The starting design was a nanobody seated against the strands and neighbouring loops of a nitroreductase family deazaflavin-dependent oxidoreductase from Candidatus Binatus sp. All structures and binding effects here were computed, and none was measured. Residues are numbered sequentially along each chain, without an antibody numbering scheme.

Target: MASKSFKRLRRVGDRQTLRLTHYGRKTGRPYDVTIWYLVDDDRLYLVSANAARNWVRNVKVRPAISLRVGDEVFDGNVRAITDAQEREKVNRLVERKYWFVIPILRLGRLLRLGRFFASIGIIRDNSIAFEVILADD

Starting binder: QLQLVESGGGLVQAGGSLRLSCTASGSTHIMGWFRQGPGKEREFVASISRSGSIKYYVDSVKGRFTISRDNAKNTLYLQMNSLKSEDTAVYYCAAQGINDEEVFPHWGKGTRVTVSS

Backbone model:
Amino acid sequence: MASKSFKRLRRVGDRQTLRLTHYGRKTGRPYDVTIWYLVDDDRLYLVSANAARNWVRNVKVRPAISLRVGDEVFDGNVRAITDAQEREKVNRLVERKYWFVIPILRLGRLLRLGRFFASIGIIRDNSIAFEVILADD
Amino acid sequence: QLQLVESGGGLVQAGGSLRLSCTASGSTHIMGWFRQGPGKEREFVASISRSGSIKYYVDSVKGRFTISRDNAKNTLYLQMNSLKSEDTAVYYCAAQGINDEEVFPHWGKGTRVTVSS
Repeated sequence: MASKSFKRLRRVGDRQTLRLTHYGRKTGRPYDVTIWYLVDDDRLYLVSANAARNWVRNVKVRPAISLRVGDEVFDGNVRAITDAQEREKVNRLVERKYWFVIPILRLGRLLRLGRFFASIGIIRDNSIAFEVILADD
Repeated sequence: QLQLVESGGGLVQAGGSLRLSCTASGSTHIMGWFRQGPGKEREFVASISRSGSIKYYVDSVKGRFTISRDNAKNTLYLQMNSLKSEDTAVYYCAAQGINDEEVFPHWGKGTRVTVSS
């Protein structure tokens, strides 16, 4: 049976991005960032093409987070996805939802704009993914 | 234009307690407390998520201060126990309104807390 939190998330509908509240690893002070996310079954994933981003560093230390999807707010905790098979599943979900990014990156490599497209951080070797375990409503 | 009004400040002896309140004029997401001591920059004290399930405190107040909220009353609280002279400051309420993208764009005018030795 899906949790009350996941039923509320489904009611919002699928969006391209969400707002993540993450907490500074030194002070605990909250910050917001707009990021990509994926929903599959009753599981929620956050992804970054760049593991060096501040929100990634922060959630590794302070996994308690809040999410705003549309008008709805959710609390939860992240866990890093380290299993190769689980990571491959998440990678396929990213390609499905954000399919339009791959042609842009291939065109950039063909035209030798690699530095420019790498600066937007869409696809890189050091990408990372987390699952969000939503707190029950 | 979300408005925040703090109350509960005052003079208290070291070791004593105070409870600060902050009433918001409307619904909020993240709320928090900051403070500014004499001659110092404003510093983060504590924050609380809308549900109340995620709370963070600066190290100097952990175990002594408790942040809480009552969403039915649009009110944020800070219970301050075991007060020390270094807790002397103006305490500011800060909040994120439901339509805000920034975490703390709205601020109260502050309430003064003085801890005597």

The binder's Ile30, Phe44, Ser47, Val103 and Phe104 gathered around target Pro30, while its Ile54 and Tyr56 lay against target Tyr23. Binder Ser51 and Ser53 hydrogen-bonded to target Asp75, and binder Gln96 to target Asp32. In the binder's long third loop, the backbones of Asp100 and Glu101 bonded to target Arg68 and Arg19, respectively. This design was the first running best, and every round edited the running best of the moment.

Round 1 put phenylalanine in place of Ser51, arginine in place of Ser53 and phenylalanine in place of Ile54, and predicted affinity fell sharply. All three original residues had touched target Asp75, the serines through hydrogen bonds. The variant could not be placed reliably. Crowding around the aspartate was a plausible cause, though no single edit could be blamed.

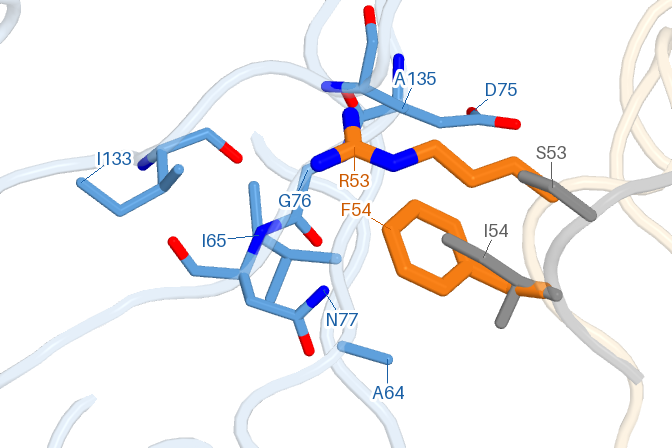
Phenylalanine in place of Ile54 and arginine in place of Ser53, overlaid on the earlier pose near target Ala64, Ile65 and Asp75, with old side chains gray, new ones orange and target residues blue. Here and below, any dashes link polar atoms that lie close in one sampled model; the description keeps to bonds found in a majority of the models.

Round 2 tried isoleucine in place of Ser51 and arginine in place of both Gln96 and Glu101, and came out behind in the prediction. Isoleucine, lacking a hydroxyl, only rested against target Asp75. Binder Arg96 formed a salt bridge with target Asp32 but sat near the like charge of target Arg68, and binder Arg101 lost the backbone bond to target Arg19. Repulsion and lost hydrogen bonds may have outweighed the new bridge.

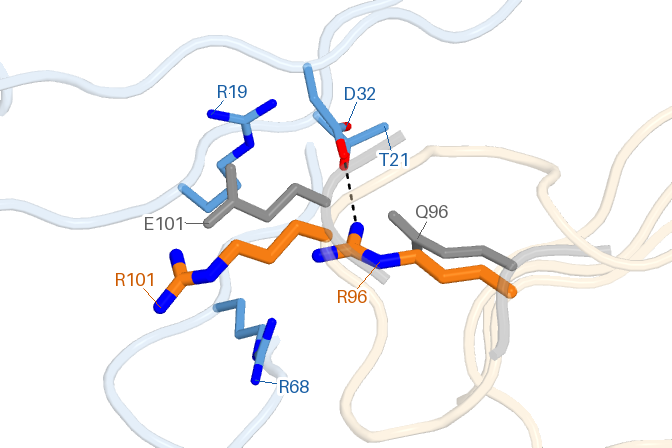
Arginine in place of Gln96 and Glu101, with target Arg19, Thr21, Asp32 and Arg68.

In round 3, aspartate in place of each of Glu101, Glu102 and Val103 left predicted affinity about level. Binder Asp101 kept the backbone bond to target Arg19. Binder Asp103 gained a salt bridge with target Arg29 but gave up valine's contact with target Pro30 and Asp32, perhaps an even trade. The starting design remained the running best.

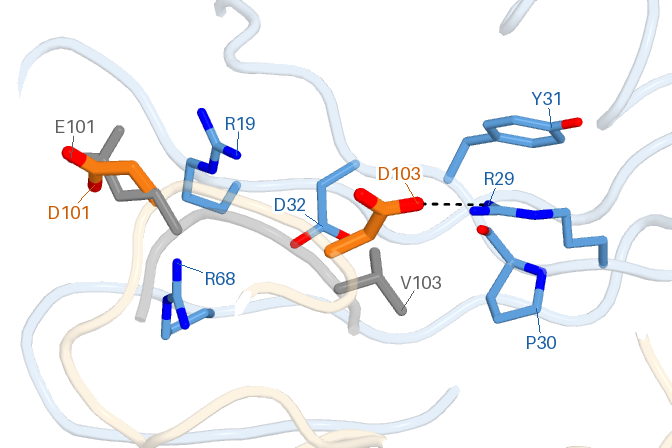
Aspartate in place of Val103 and Glu101, with target Arg19, Arg29, Pro30 and Tyr31.

Round 4 combined aspartate in place of His29, glutamine in place of Ser47 and glutamate in place of Asp100, for a large predicted loss. The histidine had leaned on target Arg68 and Val73, the serine had touched target Pro30, and the old aspartate's backbone had bonded to target Arg68. No dependable pose emerged to show which edit mattered.

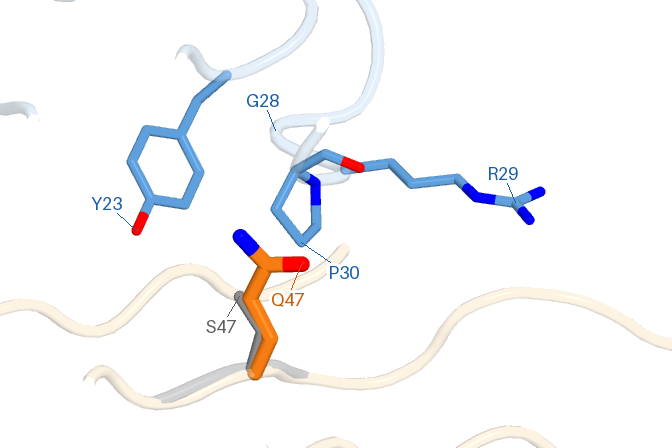
Glutamine in place of Ser47, overlaid on the earlier pose near target Tyr23, Gly28, Arg29 and Pro30.

Round 5 tested aspartate in place of Glu102 alone, and the prediction was essentially unchanged. The glutamate had no consistent partner and the shorter acid only grazed target Arg19. The edit was not kept.

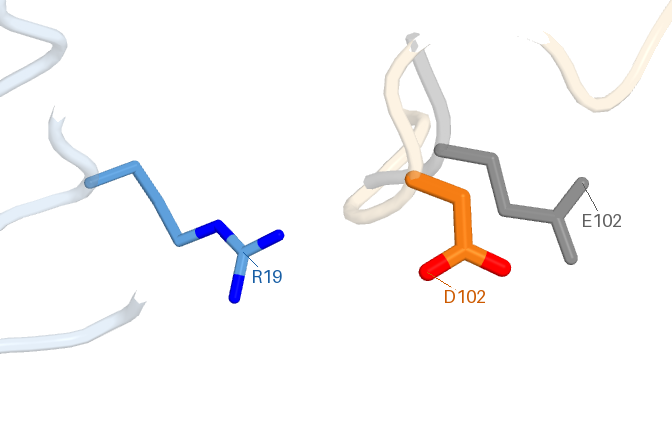
Aspartate in place of Glu102, with target Arg19.

Round 6, arginine in place of Pro105, brought a predicted gain and became the running best. Neither residue touched the target steadily, although binder Phe44 now reached target Thr27. The contacts did not explain the gain directly. Proline restricts the backbone, so replacing it may have let the loop settle differently.

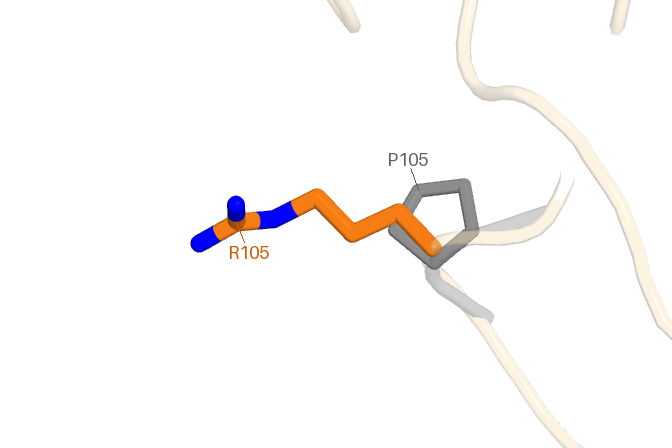
Arginine in place of Pro105, with no target residue near enough to draw.

Round 7 introduced histidine in place of Tyr56, glutamine in place of Asp100 and serine in place of Phe104, and predicted affinity rose. All three were carried forward. The histidine met target Tyr23, Gly28 and Arg62 as tyrosine had, the glutamine kept the backbone bond to target Arg68, and the serine let go of target Pro30.

Other contacts shifted too. Binder Glu101 lost its bond to target Arg19, but binder Gly97 gained a backbone bond to target Arg68, and binder Arg50 and Ile98 reached target Val73 and Asp71, respectively. The loop appeared to lean toward the target's Arg68 strand, an effect that could be credited only to the edits together.

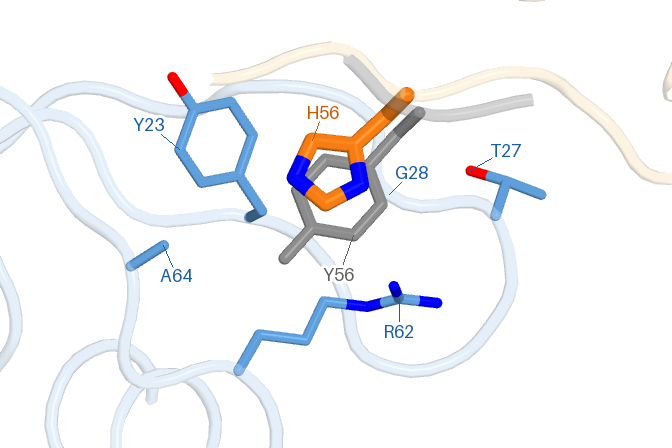
Histidine in place of Tyr56, with target Tyr23, Gly28 and Arg62.

Round 8 put tyrosine back in place of His56 and was computed to be strongly unfavorable. Both rings touched target Tyr23, Gly28 and Arg62, so the local contacts offered no explanation, although binder Glu102 lost a backbone bond it had acquired to target Arg68. The reversal did isolate one of round 7's edits: in this background histidine mattered, possibly because its smaller ring suited the adjusted fit.

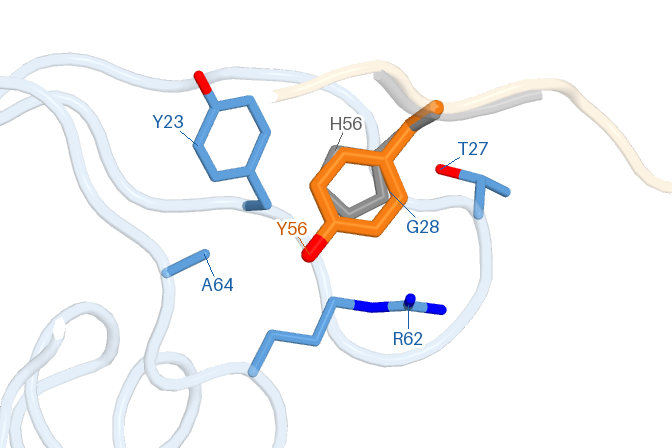
Tyrosine in place of His56, with target Tyr23, Gly28 and Arg62.

With lysine in place of Ser49 in round 9, predicted affinity fell steeply. In the running best, this serine hydrogen-bonded to target Asp75. Lysine can pair with an aspartate, yet the variant found no convincing pose, suggesting that there was too little room for a long side chain.

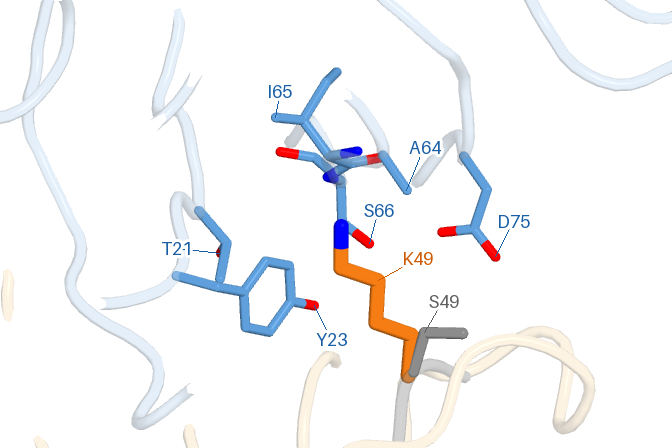
Lysine in place of Ser49, overlaid on the earlier pose near target Tyr23, Ser66 and Asp75.

Round 10, aspartate in place of Ser47, came out far behind in the prediction. The serine had sat against target Pro30, and the variant's placement was uncertain. A carboxylate is costly to shield from water, and a proline ring would probably offer it nothing in return.

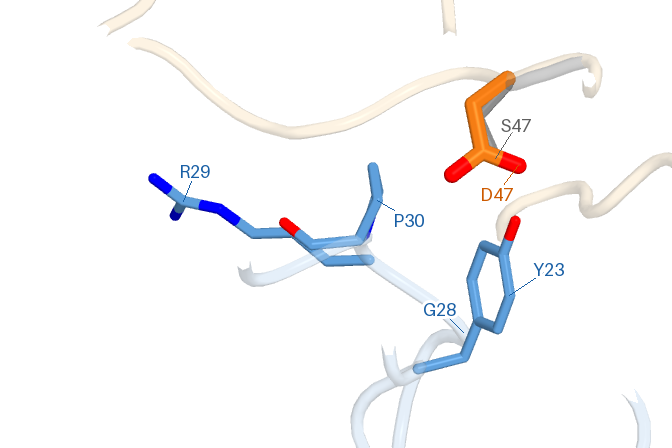
Aspartate in place of Ser47, overlaid on the earlier pose near target Tyr23 and Pro30.

Round 11 placed tyrosine in place of Gln100, with no appreciable predicted change. Where glutamine had made a backbone bond to target Arg68, tyrosine hydrogen-bonded to target Thr17, lay across target Leu18, Arg19, Arg68 and Gly70, and made backbone bonds to target Arg19 and Asp71. However, binder Ile98 lost target Asp71, and binder Val103 lost a backbone bond to target Arg19. Gains at one position may have been paid for by its neighbours, and the glutamine stayed.

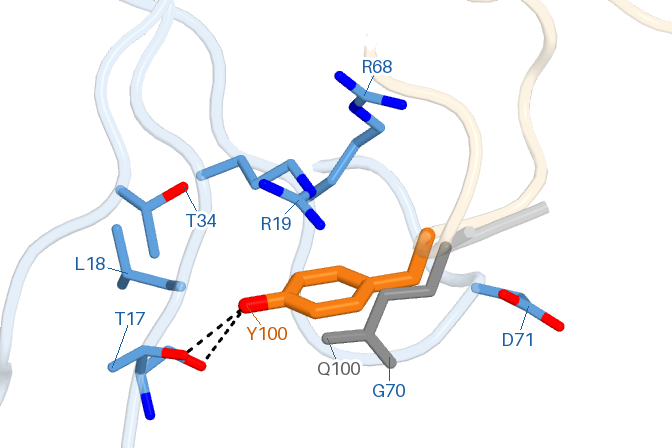
Tyrosine in place of Gln100, with target Thr17, Leu18, Arg19, Arg68, Gly70 and Asp71.

Round 12 joined tyrosine in place of Ser47, histidine in place of Ser49 and tyrosine in place of Gln100, and the predicted loss was large. No trustworthy pose resulted. Since binder Tyr100 had been tolerated alone, suspicion fell on the rings replacing small serines beside target Pro30 and Asp75.

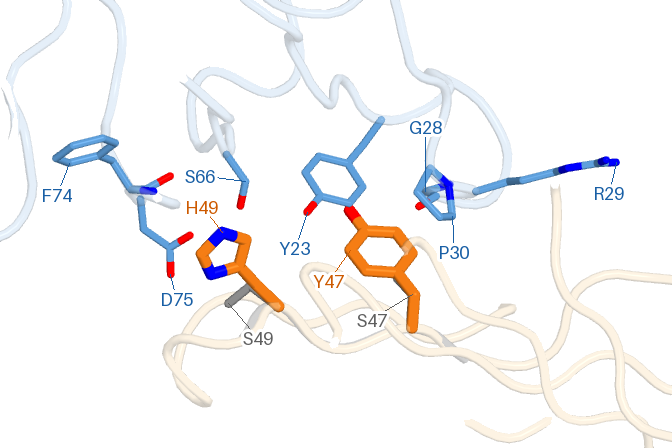
Tyrosine in place of Ser47 and histidine in place of Ser49, overlaid on the earlier pose near target Tyr23, Pro30 and Asp75.

In round 13, phenylalanine in place of Glu102 was computed to be unfavorable. The ring reached target Pro30, but the backbone bond to target Arg68 disappeared, as did the contacts of binder Arg50 and Ile98 with target Val73 and Asp71. The new nonpolar contact may have drawn the loop away from a more useful position.

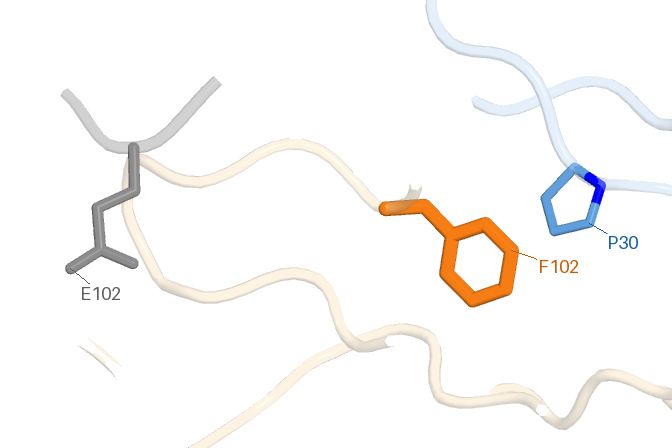
Phenylalanine in place of Glu102 beside target Pro30, with the old binder overlaid on the new pose.

Round 14 tested histidine in place of Ser49 by itself, and predicted affinity fell a long way. The serine's hydroxyl, a partner for target Asp75, was gone, and the binder could not be positioned with confidence. This edit could thus have sufficed for round 12's loss, and like lysine it pointed to a cramped site.

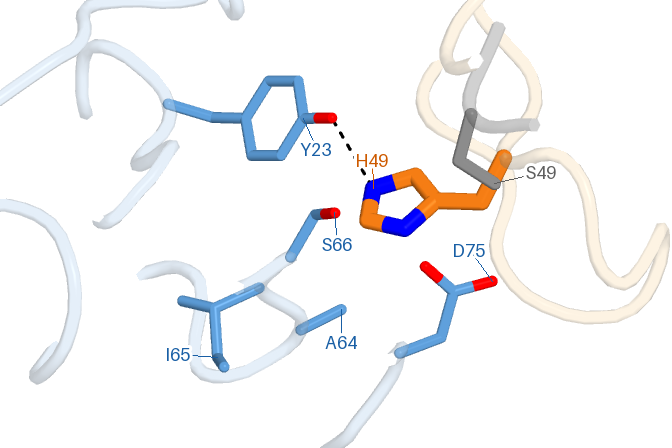
Histidine in place of Ser49, with target Tyr23, Ser66 and Asp75.

Round 15, glycine in place of Ser53, came out ahead in the prediction and became the running best. The serine's hydrogen bond to target Asp75 dwindled to a glancing touch, and binder Val103 lost its backbone bond to target Arg19, so the contacts did not account for the gain. Glycine may have eased the loop's turn while binder Ser49 and Ser51 still served the aspartate.

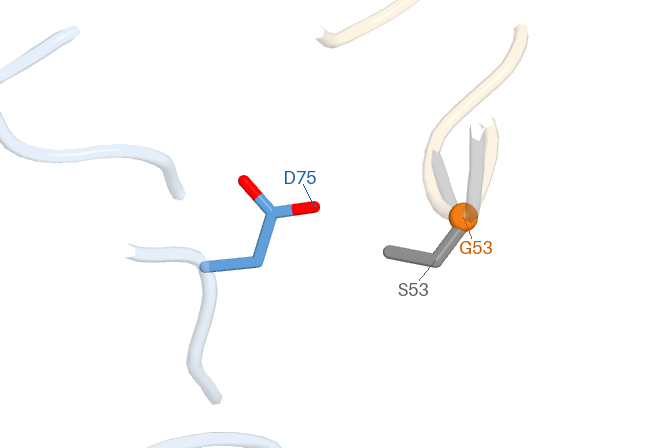
Glycine in place of Ser53, with target Asp75.

Round 16 brought tryptophan in place of His56, alanine in place of Ile98 and lysine in place of Arg105, at a large predicted loss. The histidine had lain against target Tyr23, Gly28 and Arg62, and the isoleucine against target Asp71 and Val73. The arginine by now bonded to the backbone of target Pro30, despite the nearby charge of target Arg29. The variant had no reliable pose and the edits could not be separated, although trouble from a larger ring would agree with round 8.

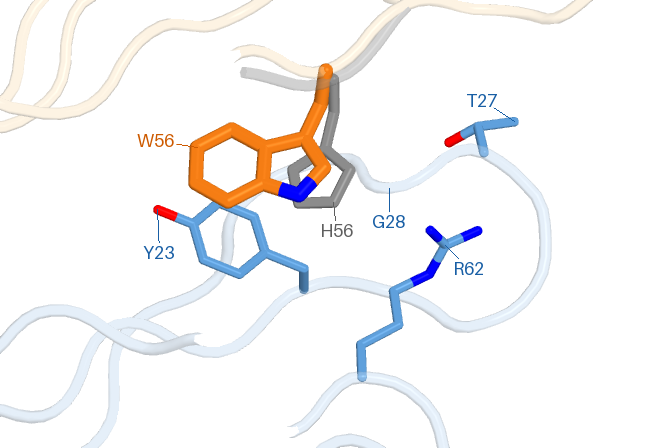
Tryptophan in place of His56, overlaid on the earlier pose near target Tyr23, Gly28 and Arg62.

The overall best was the design from round 15, carrying Gly53, His56, Gln100, Ser104 and Arg105. It came out far ahead of the start in the prediction, with a confidently modelled interface.

Final binder: QLQLVESGGGLVQAGGSLRLSCTASGSTHIMGWFRQGPGKEREFVASISRSGGIKHYVDSVKGRFTISRDNAKNTLYLQMNSLKSEDTAVYYCAAQGINQEEVSRHWGKGTRVTVSS

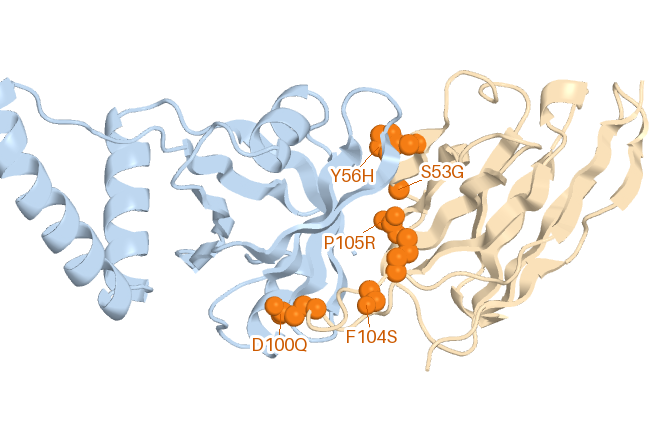
The whole final complex, with the target pale blue, the binder pale orange and side chains that differ from the start as orange spheres.

Against this target, the predictions favored small hydroxyl side chains at binder positions 49 and 51 facing target Asp75, with glycine at binder position 53. They favored designs that kept binder Ile30, Phe44 and a small, neutral Ser47 around target Pro30, and binder Ile54 and a compact His56 against target Tyr23. The binder's long loop held target Asp32 through Gln96 and target Arg68 through the backbones of Gly97, Asn99 and Glu102, with Ile98 covering target Asp71 and Val73, although several of these residues were never varied alone. Binder position 100 accepted glutamine or tyrosine, and arginine was preferred to proline at 105.

The predictions argued against bulky side chains at binder position 49, an acid at 47, a larger ring at 56 once the loop had been edited, and phenylalanine at 102. A new salt bridge or extra packing did not guarantee a predicted gain when existing contacts were lost along with it.